# Refining an antibody Fv against a DUF4224 domain-containing protein

The starting design is an antibody Fv that sits against a largely helical surface of its target, a DUF4224 domain-containing protein. All structures here are computed, and every verdict on binding comes from a prediction rather than a measurement.

Target sequence: MYLTAEQLSELTGLRPNQRAAIRRWLASRGWVFTTSATGFPQVLTRYHDARMMGQIAASQEQAAEIEPNYGAFAK

Starting design: VH: EVQLQQSGTVLARPGASVKMSCKASGYSFTLYAIHWVKQRPGQGLEWIGTIGPLSGSTSYNQKFKGKAKLTAVTSASTAYMEVSSLTNEDSAVYYCTRGSYSYDIGLEYWGQGTSVTVSS VL: DVLMTQTPLSLPVSLGDQASISCRSSQSLLHSNGDNYLEWYLQKPGQSPKLLIYKVSNRASGVPDRFSGSGSGTDFTLKISRVEAEDLGVYYCFQRYNGFTFGGGTKLEIK

Predicted structure:
Amino acid sequence: MYLTAEQLSELTGLRPNQRAAIRRWLASRGWVFTTSATGFPQVLTRYHDARMMGQIAASQEQAAEIEPNYGAFAK
Amino acid sequence: EVQLQQSGTVLARPGASVKMSCKASGYSFTLYAIHWVKQRPGQGLEWIGTIGPLSGSTSYNQKFKGKAKLTAVTSASTAYMEVSSLTNEDSAVYYCTRGSYSYDIGLEYWGQGTSVTVSS
Amino acid sequence: DVLMTQTPLSLPVSLGDQASISCRSSQSLLHSNGDNYLEWYLQKPGQSPKLLIYKVSNRASGVPDRFSGSGSGTDFTLKISRVEAEDLGVYYCFQRYNGFTFGGGTKLEIK
């Protein structure tokens, strides 16, 4: 459902525990995600796959299914 | 110095399969999709499909579903395309190409192409 | 599926002429962010395609400023202000907004 911490680390080049840095990396590049109660960034696997394949219309549709606060800059 | 190095020319018989490779260097392989493009002699460019190497997800032009199969081996930074049940219509140059990390820039890096000739 | 139609199929020119190539998509390529995901590629004889223009009007690295792109939605144009010998080849438009589709190509050649 969501990318694992290891997948996020591979995507961003940051260590898995660097939650705030990962959120900033995602937000600065226009990724759509939500944040868990503990600050962990939550990126839907379907959205990630569509975006990484360059499927612009499909990734836009899948981003719209995420909670309204997606894409907000994380602290 | 992003490079996509494709495997060499293939001479094949009808009904066989060919598996060609696209070895990437100069960038983080899992961060970018690889697209495959067909060009028959004297013809235009035709998109075959795309693979996202991190997850292995694929998307195909409907014309090529069942004809082409895209895979990737991330530890080798290599994408593969297998074309099955070869006919004369499959004789073409096949390119791999990489898009930008972001949505901003298109297919900036291209392999040199793999020529496939199918003859009876 | 998004269809891409290029005109003309062949465009004979003299060196130094202006050239204009048209591309029409069967669907809008306009994203809600205001960008159109339309690109132009040049393939010279015996070579791989090379990106010229992305998002309608942005020149890729190393592309001379005599190349310009325009258009929005479904109608797009590539212009070459003064054709040089190195510009000869086949030009393709390409959409990557909804799926991925090349146009049929326009061969730019000397009269």

Residues are numbered sequentially along each chain, without an antibody numbering scheme. The heavy-chain CDR-H1 loop meets target Glu10 and Leu11, while CDR-H2 hydrogen-bonds to Asp49 and Gln55. Heavy-chain Ala33, Thr50 and Ser57 gather around target Met53, and heavy-chain Tyr103 in CDR-H3 reaches Arg51, Ile56 and Ser59. The light chain covers the target from Gly54 to Gln60.

Each design is built on, and compared with, the best one so far, called the template. The starting design is the first template.

## Heavy-chain A33T with light-chain S32T/R96V

For the variant with heavy-chain A33T and light-chain S32T/R96V, the interface is predicted to bind worse. In the template, heavy-chain Ala33 rests against target Met53, light-chain Ser32 hydrogen-bonds to Gln60, and light-chain Arg96 grazes Gly54 and Ile56.

The variant cannot be placed reliably, so its contacts are unknown. A branched threonine might crowd Met53, but any of the replacements could be responsible. The template stays.

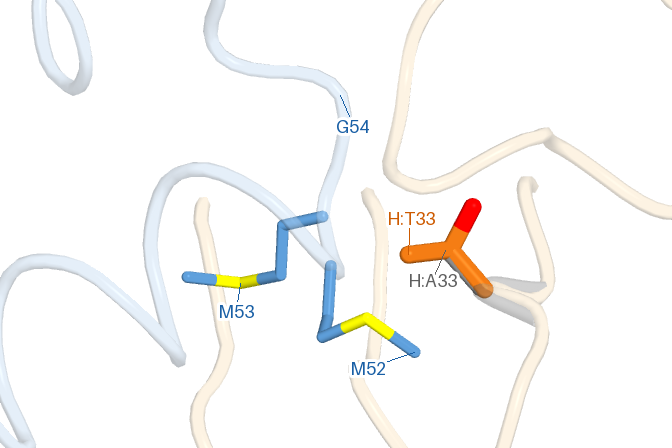
Heavy-chain A33T laid onto the template's pose near target Met52, Met53 and Gly54, with the old side chain gray, the new one orange and target residues blue. Dashes in these pictures mark polar contacts in a single prediction; the text goes by what most predictions agree on, which may be fewer bonds.

## Heavy-chain Y101G

On this prediction, heavy-chain Y101G would leave binding about the same. Tyr101 in CDR-H3 has no persistent target contact, and the glycine only brushes target Leu11 and Trp25.

The pose shifts: heavy-chain Ser28 gains hydrogen bonds to target Glu10, while heavy-chain Leu54 leaves His48. The aromatic ring appears dispensable in this pose, but removing it brings no advantage, and the template is kept.

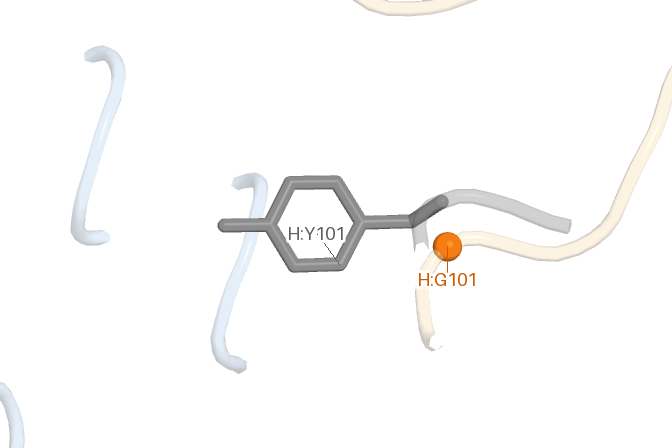
Heavy-chain Y101G, with the old binder laid onto the new pose and no target residue close enough to be drawn.

## Heavy-chain Y32F with light-chain D35N/Y37I

With heavy-chain Y32F and light-chain D35N/Y37I, the modelled association seems to hold. Without its hydroxyl, heavy-chain residue 32 goes from skimming target Met52 to packing against it, a natural pairing of nonpolar groups. Light-chain Ile37 loses the tyrosine's contact with target Ile56, and light-chain residue 35 stays out of contact in either form.

As the pose moves, CDR-H1 gains contacts and light-chain Tyr97 loses some. These may offset each other, and nothing is carried forward.

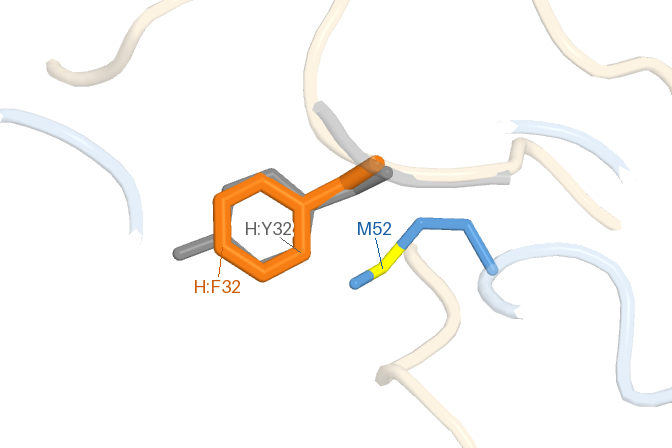
Heavy-chain Y32F beside target Met52, with the old binder laid onto the new pose.

## Light-chain Y37L

With light-chain Y37L introduced, the predicted affinity holds about steady. Tyr37 in CDR-L1 lies against target Ile56, whereas the shorter leucine makes no lasting contact.

In the shifted pose, heavy-chain Leu54 picks up target Thr45 and the heavy-chain Ser55 backbone hydrogen-bonds to Asp49. The tyrosine's packing therefore seems replaceable. The template is unchanged.

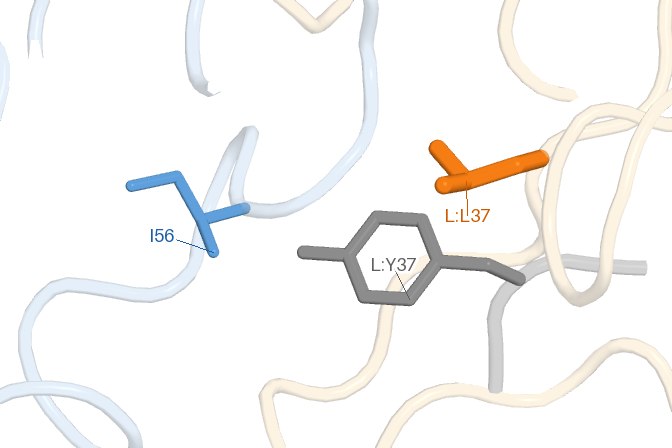
Light-chain Y37L and target Ile56.

## Heavy-chain Y103L

For the heavy-chain Y103L variant, the interface is expected to bind about as before. Tyr103 packs against target Arg51 and Ile56 and hydrogen-bonds to Ser59. Leucine keeps none of this, and light-chain Asn98 also loses touch with target Ala57.

The contacts do not explain why this costs so little, a reminder that a well-connected residue need not be essential. The replacement is not adopted.

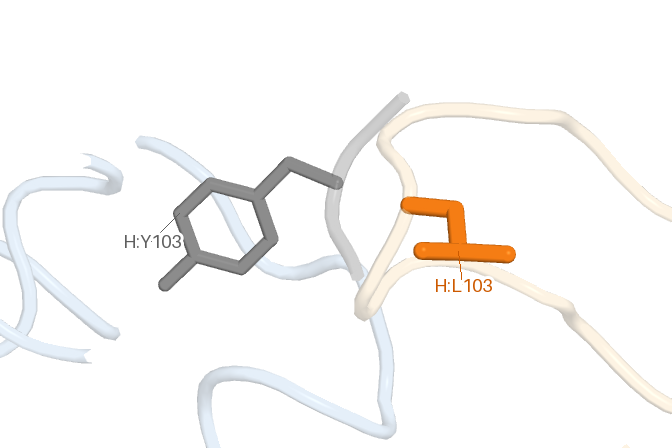
Heavy-chain Y103L, with the old binder laid onto the new pose and no target residue near enough to appear.

## Heavy-chain T58V

On this prediction, heavy-chain T58V would make little difference to binding. Valine resembles threonine in shape, with a methyl in place of the hydroxyl, and either one just grazes target Met53 from CDR-H2.

The pose shifts and heavy-chain Ser28 again finds target Glu10. That hydrogen bond appears after several unrelated neutral replacements, so alone it is a poor sign of progress. The template stays.

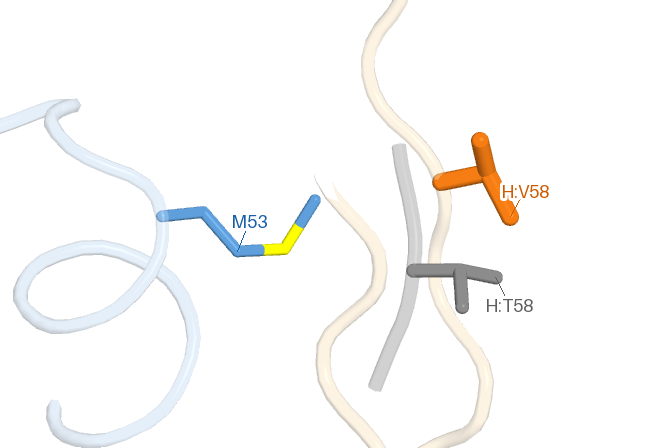
Heavy-chain T58V next to target Met53.

## Heavy-chain H35F/S102D/D104Y

With heavy-chain H35F/S102D/D104Y, the computed association seems to improve. His35 lightly touches target Met53, and Phe35 lightly touches both Met52 and Met53. Neither CDR-H3 position, 102 or 104, has a stable contact before or after.

In the new pose, heavy-chain Ala33 packs against target Met52 and heavy-chain Leu54 against Leu3, while hydrogen bonds to Gln55 and Ala57 are lost. A nonpolar ring plausibly suits the methionines better than histidine does, but the gain belongs to the replacements as a group. This design becomes the template.

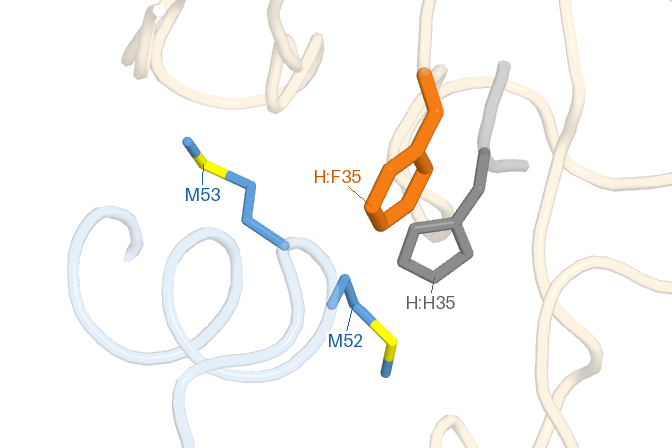
Heavy-chain H35F beside target Met52 and Met53.

## Heavy-chain L31D/S57F with light-chain H31L/Y37V

With heavy-chain L31D/S57F and light-chain H31L/Y37V introduced, the predicted affinity falls sharply, and no reliable pose emerges. In the template, heavy-chain Leu31 packs against target Glu10, Leu11 and His48, and heavy-chain Ser57 skims Arg46, Asp49 and Met53. Light-chain His31 grazes target Ile56, Ser59 and Gln60, while light-chain Tyr37 has no regular partner.

Aspartate would put a negative charge beside target Glu10, and phenylalanine may be too bulky for the serine's place. Neither explanation is tested separately. The template is retained.

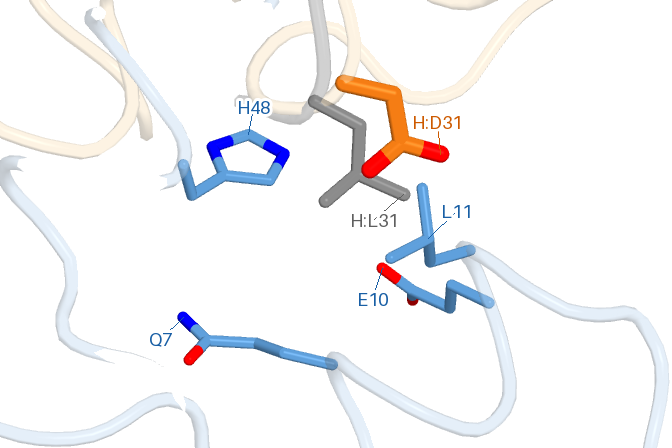
Heavy-chain L31D laid onto the template's pose, with target Gln7, Glu10, Leu11 and His48.

## Heavy-chain Y32F/G52K with light-chain F100I

For the variant with heavy-chain Y32F/G52K and light-chain F100I, the interface is predicted to bind far worse, and the pose is too uncertain to read contacts from. In the template, heavy-chain Gly52 lies close to target Asp49 and Met53, light-chain Phe100 brushes Met53 and Gly54, and heavy-chain Tyr32 makes no sustained contact.

Y32F appeared earlier in a neutral design, so suspicion leans toward the other replacements. Lysine could in principle pair with Asp49, but a glycine this near the target may leave no room for a long side chain. The template stays.

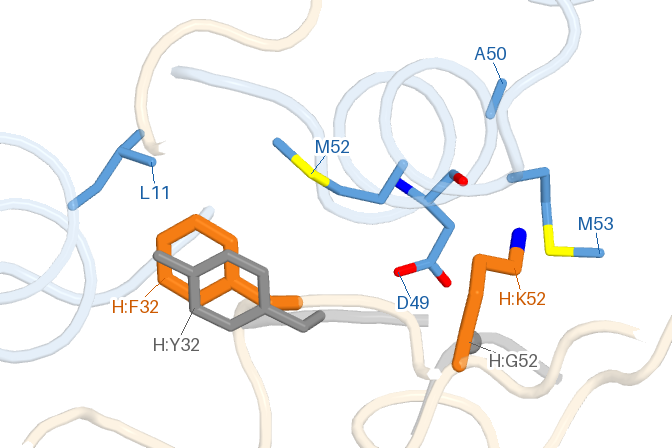
Heavy-chain G52K and Y32F, with target Leu11, Asp49, Ala50, Met52 and Met53.

## Heavy-chain S55L/Y103K with light-chain Y37L/R96N

On this prediction, heavy-chain S55L/Y103K with light-chain Y37L/R96N would make binding stronger. Heavy-chain Leu55 keeps the serine's packing against target Thr45 and Arg46 and its backbone hydrogen bond to Asp49, while trading the side-chain hydrogen bond to Asp49 for packing. Heavy-chain Lys103 gives up the tyrosine's contact with target Arg51, light-chain Asn96 loses a slight touch on Gly54, and light-chain residue 37 remains unengaged.

The pose shifts, bringing heavy-chain Tyr101 against target Arg29 and letting the previously introduced heavy-chain Asp102 form a salt bridge with it. Both this and the leucine's cover of the nonpolar parts of polar side chains may help, though their shares are unknown. All these replacements enter the template.

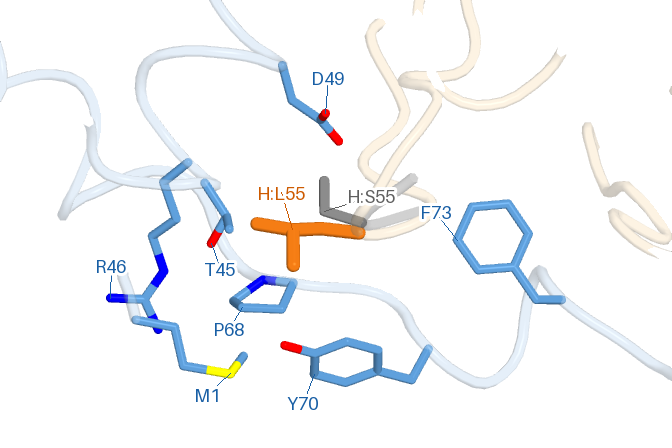
Heavy-chain S55L, with the old binder laid onto the new pose, among target residues including Thr45, Arg46 and Asp49.

## Heavy-chain T58I

With heavy-chain T58I, the predicted association seems to improve. Threonine only brushes target Met53, while isoleucine also reaches lightly to Asn69 and Ala72 near the target's C-terminus. Heavy-chain Ser57 gains a hydrogen bond to the backbone of target Glu67 and heavy-chain Leu54 packs against Asp49, although the Arg29 salt bridge disappears.

Valine was neutral here, so simply removing the hydroxyl is probably not enough. Isoleucine's extra reach may matter, or the template may have become more receptive. T58I is carried forward.

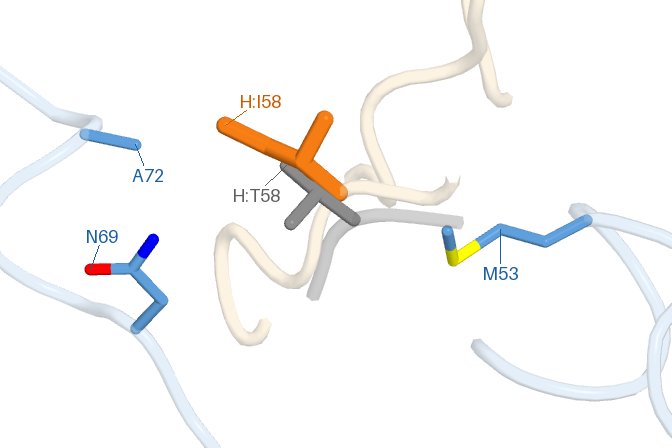
Heavy-chain T58I with target Met53, Asn69 and Ala72.

## Heavy-chain Y32L/F35I/I58R

With heavy-chain Y32L/F35I/I58R introduced, the computed affinity falls. In the template, Tyr32 packs against target Met52 and Phe35 against Met53. Leu32 only grazes its methionine, and Ile35 loses contact. Arg58 brushes target Met53 and Gln55 but no longer reaches Asn69 or Ala72.

Heavy-chain Ala33 also comes off Met53 as the pose moves, and new contacts from heavy-chain Tyr101 to target Glu10 do not compensate. The methionines seem to favor broad aromatic faces, though the arginine may share the blame. The template is kept.

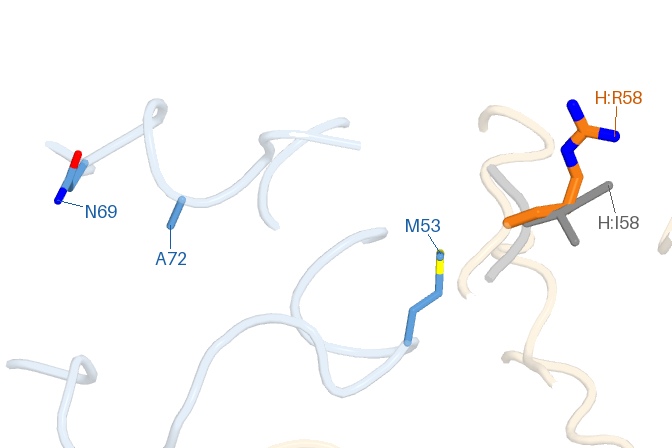
Heavy-chain I58R with target Met53, Asn69 and Ala72.

## Heavy-chain T30K

For the heavy-chain T30K variant, the interface is predicted to bind better. In the template, Thr30 in CDR-H1 makes only glancing contact with target Glu10 and His48. Lysine, long and positively charged, forms a salt bridge with Glu10.

The pose adjusts too: heavy-chain Pro53 settles against target His48, heavy-chain Leu54 meets Gln7, and the heavy-chain Tyr101 backbone hydrogen-bonds to Arg51, while some CDR-H1 contacts lapse. As the only replacement, T30K earns the credit, most likely through the charge pairing. This design becomes the template.

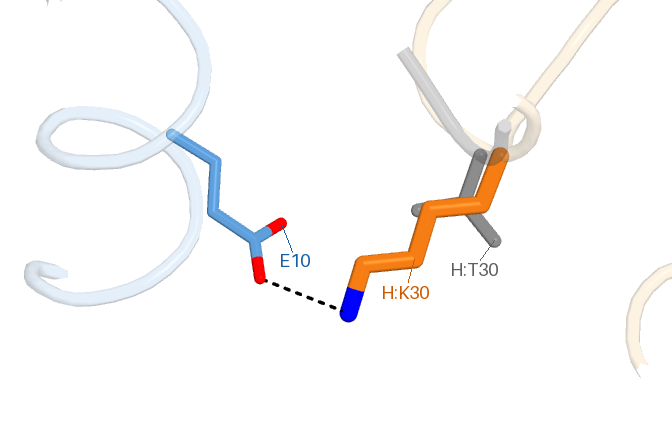
Heavy-chain T30K and target Glu10.

## Heavy-chain L31T

On this prediction, heavy-chain L31T would make binding weaker. Leu31 spans target Gln7, Glu10 and Leu11, whereas the smaller, more polar threonine keeps only Leu11.

Heavy-chain Pro53, Leu54 and Leu55 also lose contacts with target His48, Asp49 and Arg46, respectively, and gains at Gln55 and Arg51 do not make up the difference. Leucine's nonpolar bulk appears to help seat the neighboring CDR-H2 loop as well as its own. The template stays.

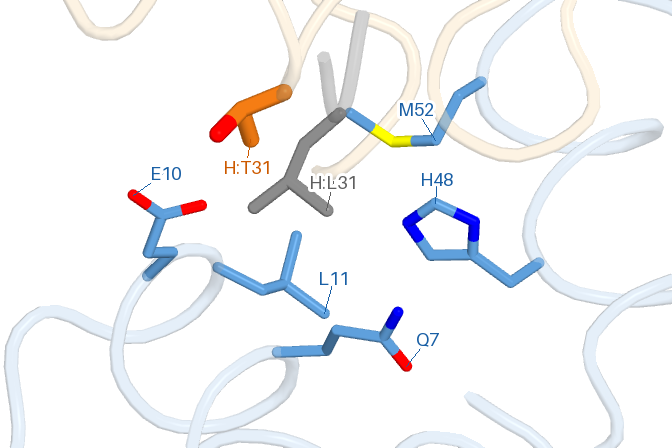
Heavy-chain L31T with target Gln7, Glu10, Leu11, His48 and Met52.

## Heavy-chain L31F/Y101G/D102S

With heavy-chain L31F/Y101G/D102S, the modelled association seems to deteriorate greatly. Phe31 keeps the leucine's partners and adds packing and a backbone hydrogen bond with target His48. Gly101 retains its backbone hydrogen bond to target Arg51 but loses the packing against Gly54. Asp102 packs against target Met52 and hydrogen-bonds through its backbone to Trp31 and Arg51, whereas Ser102 merely brushes Arg51.

Light-chain Leu37 and Asn96 also lose their hold on target Ile56 and Gly54. The CDR-H3 changes are the likelier cause, although phenylalanine cannot be cleared. Y101G was neutral when Tyr101 lacked contacts, but that result need not transfer to a pose in which the loop is engaged. The template is retained.

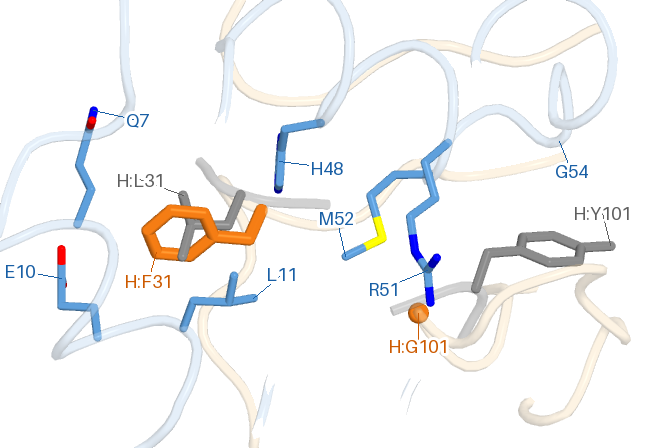
Heavy-chain L31F and Y101G, with target Gln7, Glu10, Leu11, His48, Arg51, Met52 and Gly54.

## The final design

The best design overall is the template established by T30K. It carries heavy-chain T30K/H35F/S55L/T58I/S102D/Y103K/D104Y and light-chain Y37L/R96N. Its interface is modelled with confidence, and it is predicted to bind far better than the starting design.

Final sequence: VH: EVQLQQSGTVLARPGASVKMSCKASGYSFKLYAIFWVKQRPGQGLEWIGTIGPLLGSISYNQKFKGKAKLTAVTSASTAYMEVSSLTNEDSAVYYCTRGSYDKYIGLEYWGQGTSVTVSS VL: DVLMTQTPLSLPVSLGDQASISCRSSQSLLHSNGDNLLEWYLQKPGQSPKLLIYKVSNRASGVPDRFSGSGSGTDFTLKISRVEAEDLGVYYCFQNYNGFTFGGGTKLEIK

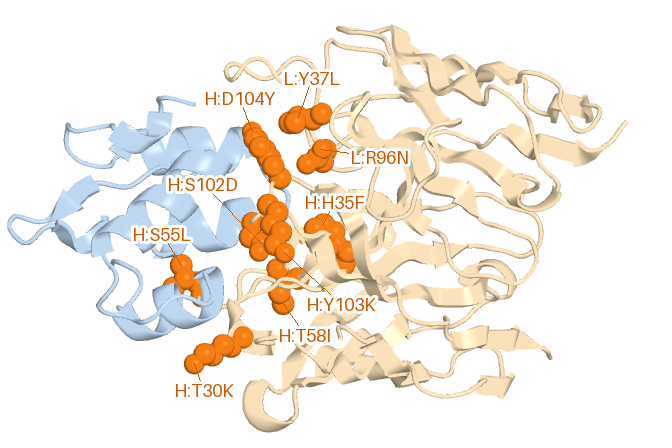
The whole final complex, with the target pale blue, the binder pale orange and side chains that differ from the start as orange spheres.

## What this target wants from a binder

At target Gln7, Glu10 and Leu11, the predictions favor a positive charge beside a nonpolar side chain: heavy-chain Lys30 for the salt bridge and Leu31 for packing. Single replacements support both choices. Target Met52 and Met53 appear to suit aromatic rings at heavy-chain 32 and 35, with small residues at 33, 50 and 57.

Along target Thr45 to Asp49, the favored design places heavy-chain Pro53, Leu54 and Leu55, the leucines combining packing with backbone hydrogen bonds to Asp49. Isoleucine is favored at nearby heavy-chain 58. Heavy-chain Tyr101 and Asp102 hold target Arg51 through their backbones, and heavy-chain Tyr104 joins light-chain His31 and Leu37 around Ile56. Light-chain Asn96 and Phe100 meet Gly54.

The predictions argue against shrinking heavy-chain Leu31 to threonine. Less certainly, since these changes came in groups, they disfavor a negative charge beside target Glu10, enlarging heavy-chain Ala33, Gly52 or Ser57, stripping the aromatic rings from the methionines, and trimming CDR-H3 side chains once that loop engages the target.